The target is a DUF4844 domain-containing protein from Mucilaginibacter sp.

Target sequence: MKSLFTLMFIAVMTTVCAQEQSTMKVNPDARQKLSQFIQQSKFDGEPNTSFNGLSNPKLKPQLNALLNLAAKDFLATVSMHPTEKKFQDNIKKGLDRFNTYADELDTEDKERICHYFEELMDCVGLQSSNGLLNKWI

Starting minibinder sequence: SLEELLERLEEEAYEEMLKVLEKHGIDVPDEIEVETEILSEEGAETLLVDFAFYFYYEDDYYEIDVLAIVDPDDYDDYTFRPFGPIKLGN

None of these binders has been made or tested, so every structure and binding effect here is a prediction.

The first variant puts methionine in place of the binder's Phe83, and predicted binding is much stronger. Phenylalanine rests against the target's Leu66 and Arg97 from the binder's fourth strand. Methionine keeps both and reaches Thr100, while binder Ile86 gains contact with target Asp96. A flexible nonpolar chain may fit here better than a rigid ring. The substitution is carried forward.

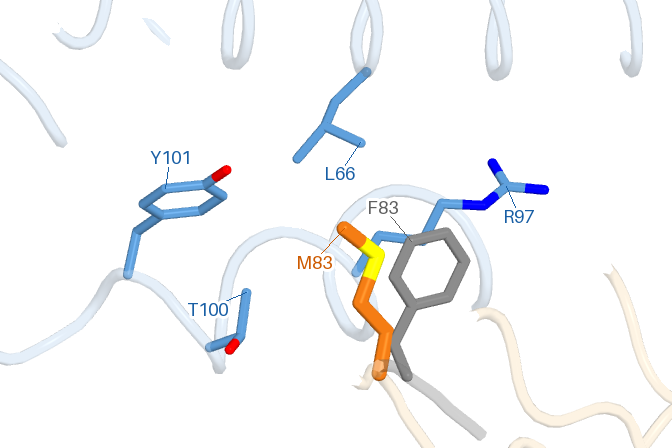
Methionine (orange) in place of Phe83 (gray), with target Leu66, Arg97, Thr100 and Tyr101 in blue. The close-ups each come from a single predicted structure, whose polar contacts are dashed; the description keeps to bonds found in a majority of the models.

Alanine in place of Glu63, on the binder's third strand, is strongly disfavored by the calculation relative to the best design so far. Glutamate forms a salt bridge with target Lys93. The variant cannot be placed reliably on the target, so loss of that charge pair is only a plausible explanation. Glu63 stays.

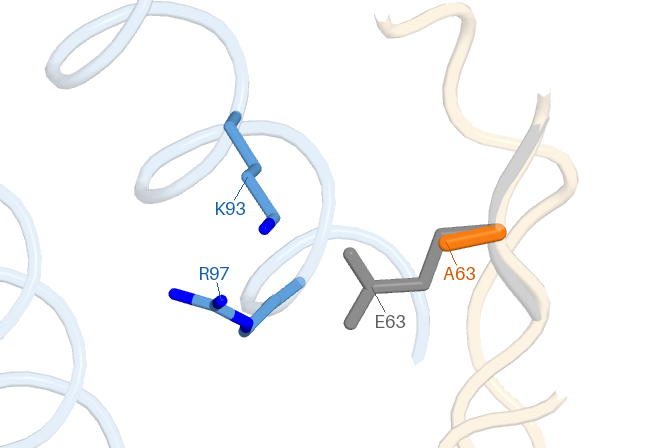
Alanine in place of Glu63, laid onto the earlier design's pose, with target Lys93 and Arg97.

With tyrosine in place of Leu39, in a loop, the design is expected to be a much weaker binder. Both side chains lie against target Ala65 and Leu69, and binder Glu63 and Ile86 even gain contacts with target Arg97. The contacts do not explain the drop, and leucine is retained.

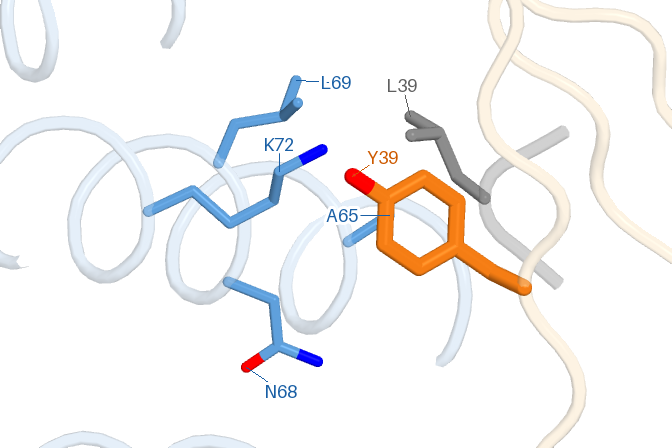
Tyrosine in place of Leu39, with target Ala65, Asn68, Leu69 and Lys72.

Glycine in place of Glu37, on the binder's first strand, is computed to be unfavorable. Glutamate's salt bridge to target Lys72 disappears, and glycine makes no lasting contact. Glycine also tends to destabilize strands, which may matter more than the missing charge. The variant is set aside.

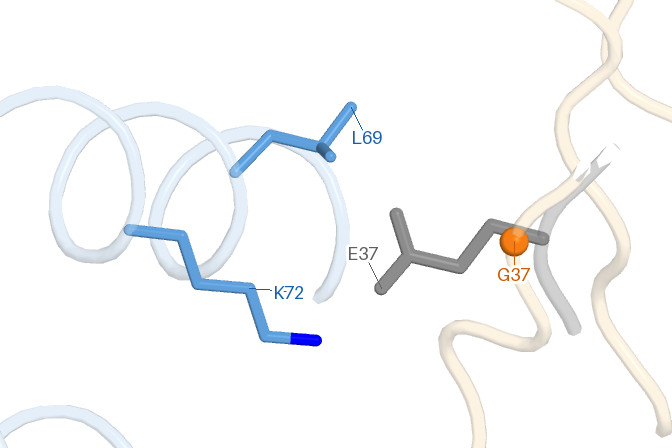
Glycine in place of Glu37, with target Leu69 and Lys72.

With glutamate in place of Asp65, on the binder's third strand, predicted binding is stronger. Either acid pairs with target Arg97, and the longer one may do so with better geometry. The contacts alone show no gain, since binder Ile86 and Leu88 lose touch with target Asp96 and Lys93, respectively. This becomes the best design so far.

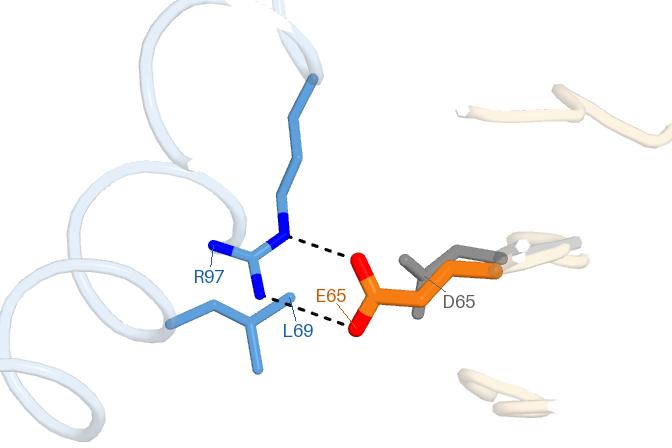
Glutamate in place of Asp65, with target Leu69 and Arg97.

Phenylalanine in place of Ile86, in a binder loop, is favored by the calculation. Isoleucine meets only Lys93 on the target, whereas the ring spreads across Lys93, Asp96 and Arg97, probably covering the carbon stems of these charged side chains. Binder Glu65 also gains a salt bridge to target Lys93. Phe86 joins Met83 and Glu65 in the design.

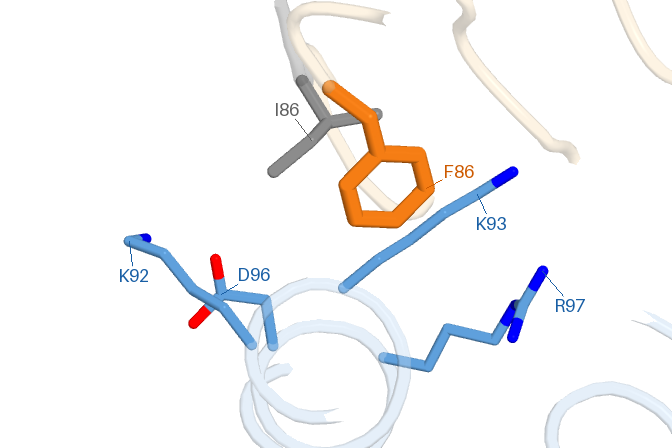
Phenylalanine in place of Ile86, with target Lys92, Lys93, Asp96 and Arg97.

A variant with tyrosine in place of Met83 is expected to be a weaker binder. Tyrosine keeps methionine's target partners, Leu66, Arg97 and Thr100, and both touches and hydrogen-bonds to Tyr101. However, target Thr100 loses its packing with binder Arg81 and its hydrogen bond to the backbone of binder Pro82, and binder Leu39 leaves target Ala65. The ring seems to fit at its neighbors' expense, and methionine stays.

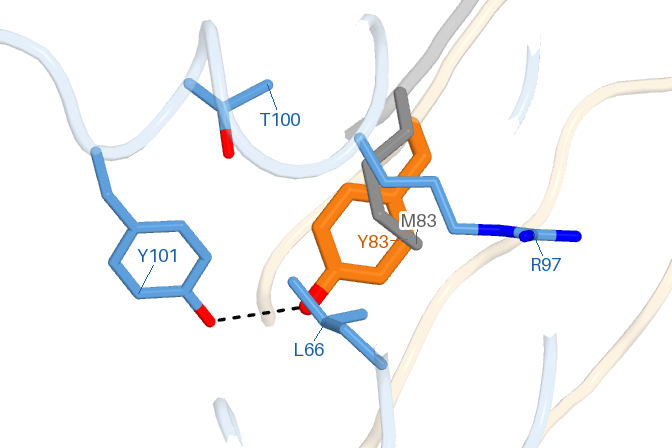
Tyrosine in place of Met83, with target Leu66, Arg97, Thr100 and Tyr101.

Asparagine in place of Arg81, on the binder's fourth strand, makes predicted binding much weaker. Arginine lies along target Thr100 and Tyr101, hydrogen-bonds to the Thr100 backbone and forms a salt bridge with Glu104. Asparagine still bonds to Thr100 and touches Tyr101, but it is short and neutral, and the lost bridge is a likely cost. Binder Pro82 and Met83 also lose their hold on Thr100, as does Leu39 on target Ala65. Arginine is kept.

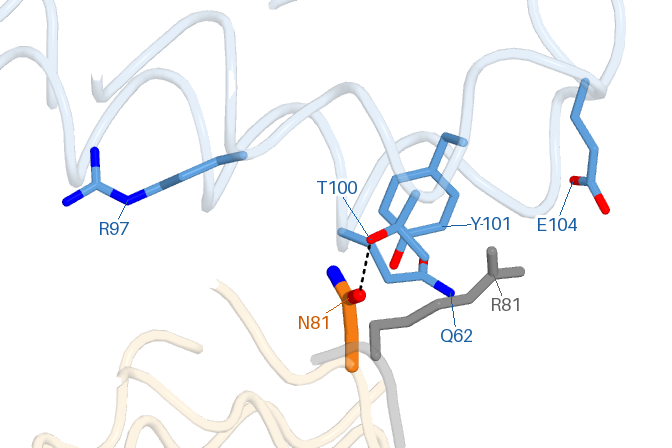
Asparagine in place of Arg81, with target Thr100, Tyr101 and Glu104.

Arginine in place of the binder's Met83 is computed to be highly unfavorable and is not adopted. Methionine's packing against target Leu66, Arg97 and Thr100 gives way to a hydrogen bond with the Asp96 backbone. The binder shifts, and its Pro82 no longer bonds to target Thr100. A positive charge probably sits poorly between a leucine and another arginine.

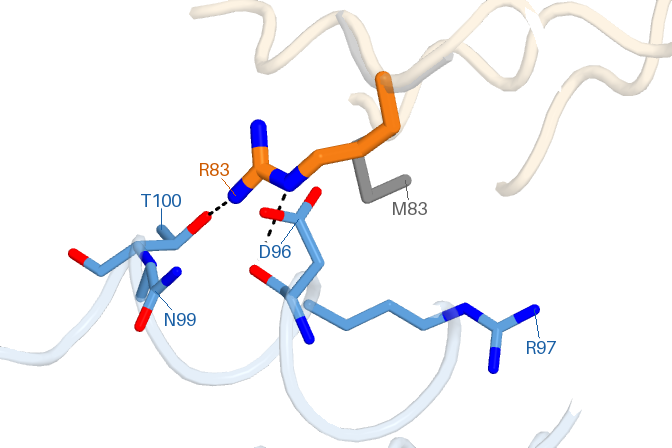
Arginine in place of Met83, with the old binder laid onto the new pose beside target Asp96, Arg97, Asn99 and Thr100.

With isoleucine in place of Arg81, the design is expected to be a much weaker binder. Of arginine's target contacts, only packing on Thr100 survives, and binder Pro82 and Met83 let go of that threonine. Binder Glu37 settles against target Lys72, apparently too little to offset the lost polar interactions. Arg81 remains.

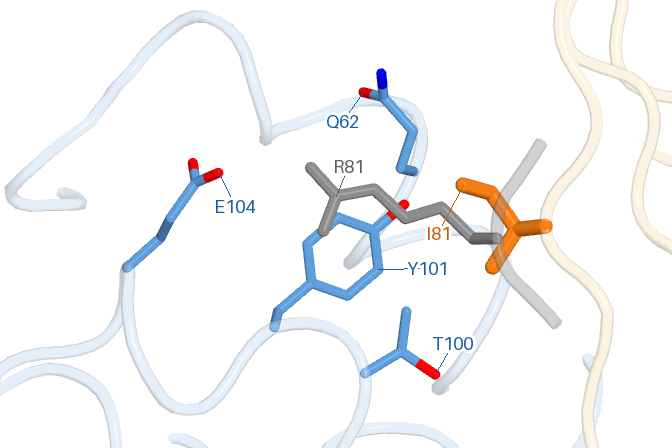
Isoleucine in place of Arg81, with target Thr100, Tyr101 and Glu104.

Leucine in place of the binder's Arg81 is strongly disfavored by the calculation and is dropped. Leucine nestles against target Leu66, Thr100 and Tyr101, while binder Glu37 and Asp50 gain packing on target Lys72 and Leu69. Arginine's salt bridge and hydrogen bond are gone, though, along with the same neighboring contacts that asparagine loses. Nonpolar contact alone appears insufficient here.

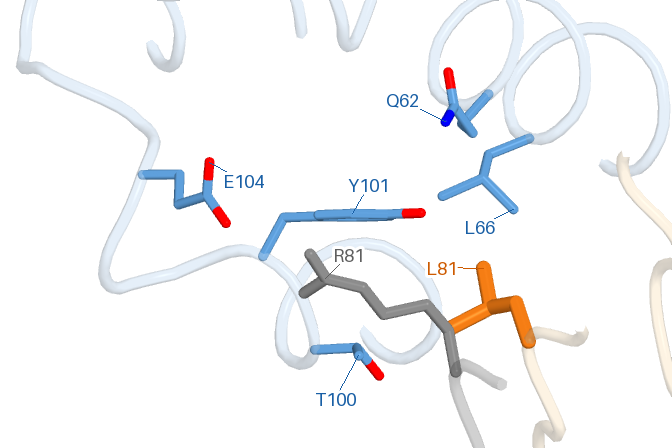
Leucine in place of Arg81, with target Leu66, Thr100, Tyr101 and Glu104.

Lysine in place of the binder's Glu37 leaves predicted binding about the same. The salt bridge to target Lys72 is lost, and lysine finds no stable partner. This suggests that the bridge contributes little, and that glycine's penalty comes from its effect on the strand. The best design so far keeps glutamate.

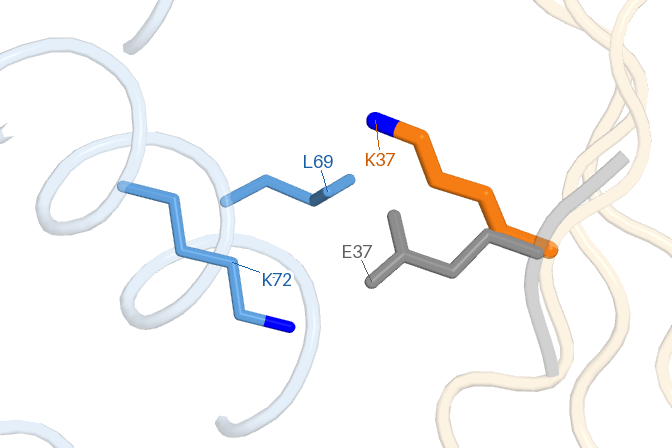
Lysine in place of Glu37, with target Leu69 and Lys72.

Isoleucine in place of the binder's Glu63 is computed to be unfavorable. It only grazes target Lys93, where glutamate makes a salt bridge. Together with the alanine variant, this points to a useful negative charge, and Glu63 is retained.

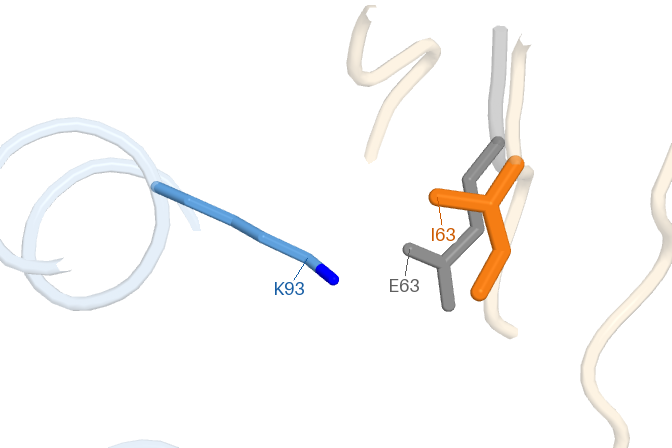
Isoleucine in place of Glu63, with target Lys93.

With threonine in place of the binder's Arg81, predicted binding is far weaker. Threonine touches target Thr100 and Tyr101 and hydrogen-bonds to the latter, but lacks arginine's links to Glu104 and the Thr100 backbone. The neighboring losses seen with asparagine recur, although binder Glu37 gains packing on target Lys72. Arginine stays, its advantage probably a combination of reach and charge.

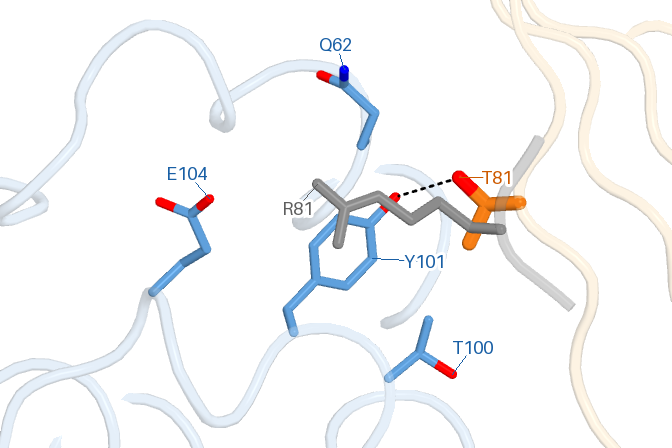
Threonine in place of Arg81, with target Thr100, Tyr101 and Glu104.

Tryptophan in place of Leu67, on the binder's third strand, is disfavored by the calculation. Leucine just brushes target Tyr101, while tryptophan presses against Gln62, Ala65, Leu66 and Leu69. Meanwhile, binder Leu39 and Leu48 come away from target Ala65 and Pro61, respectively, so the bulky ring may displace existing packing. Leucine is kept.

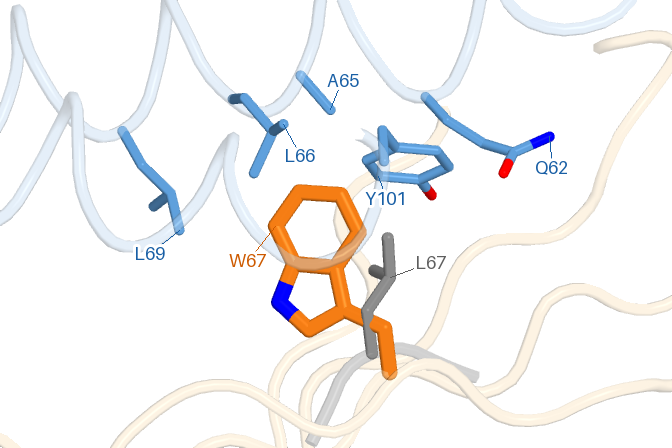
Tryptophan in place of Leu67, with target Gln62, Ala65, Leu66, Leu69 and Tyr101.

A variant with aspartate in place of Met83 is expected to be a far weaker binder and is set aside. The binder moves, and aspartate trades methionine's contacts with target Leu66, Arg97 and Thr100 for a salt bridge to Lys92. This leaves it against target Asp96, where like charges probably repel. Binder Glu65 also loses its bridge to target Lys93, and Pro82 its bond to Thr100.

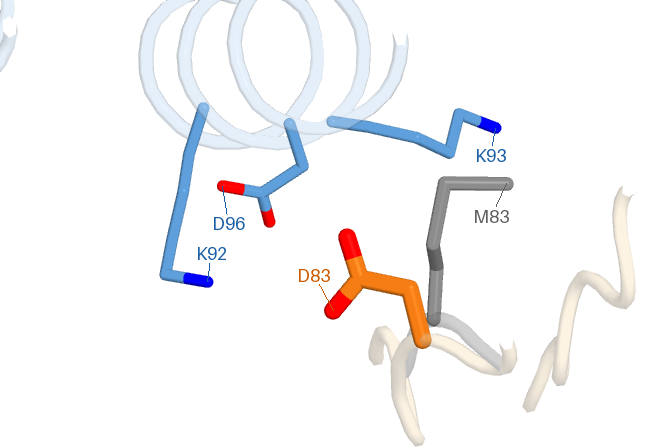
Aspartate in place of Met83, with the old binder laid onto the new pose beside target Lys92, Lys93 and Asp96.

Threonine in place of Pro82, on the binder's fourth strand, is computed to be roughly neutral. Both residues hydrogen-bond to target Thr100 through their backbone, which may explain why the swap matters so little. Proline stays.

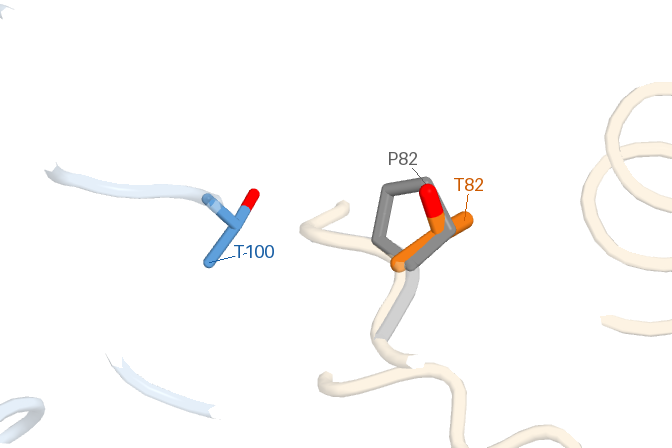
Threonine in place of Pro82, with target Thr100.

The best design overall has methionine in place of Phe83, glutamate in place of Asp65 and phenylalanine in place of Ile86. Its predicted binding is much stronger than the starting design's, and its interface is modelled with confidence.

Final sequence: SLEELLERLEEEAYEEMLKVLEKHGIDVPDEIEVETEILSEEGAETLLVDFAFYFYYEDDYYEIEVLAIVDPDDYDDYTFRPMGPFKLGN

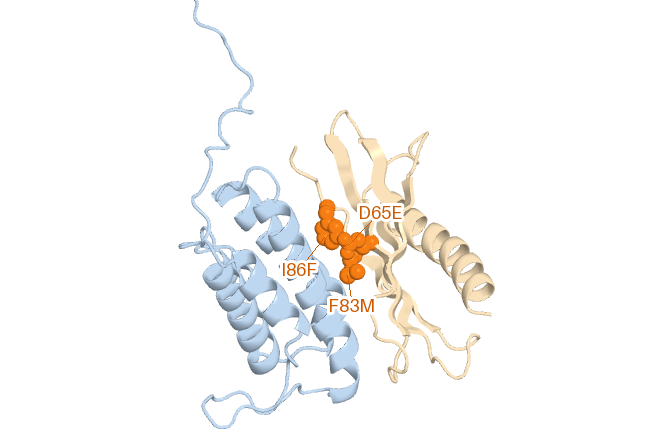
The final complex, with the target in pale blue, the binder in pale orange and the substituted Glu65, Met83 and Phe86 as orange spheres.

Against this helical face, the predictions favor a binder that combines matched charges with well-fitted nonpolar side chains. They prefer arginine at binder position 81, reaching target Thr100, Tyr101 and Glu104, and glutamates at 63 and 65, facing target Lys93 and Arg97. Methionine is the best of the residues tried at 83, against target Leu66, Arg97 and Thr100, while an aromatic ring at 86 covers Lys93, Asp96 and Arg97. Leucine is preferred to tyrosine at 39, beside target Ala65 and Leu69.

The calculations tolerate lysine at binder position 37 and threonine at 82. They argue against shorter neutral residues at 81, charges or rings at 83, nonpolar residues at 63, glycine at 37 and tryptophan at 67. A larger side chain that touches more of the target can still weaken predicted binding, so check what its neighbors give up.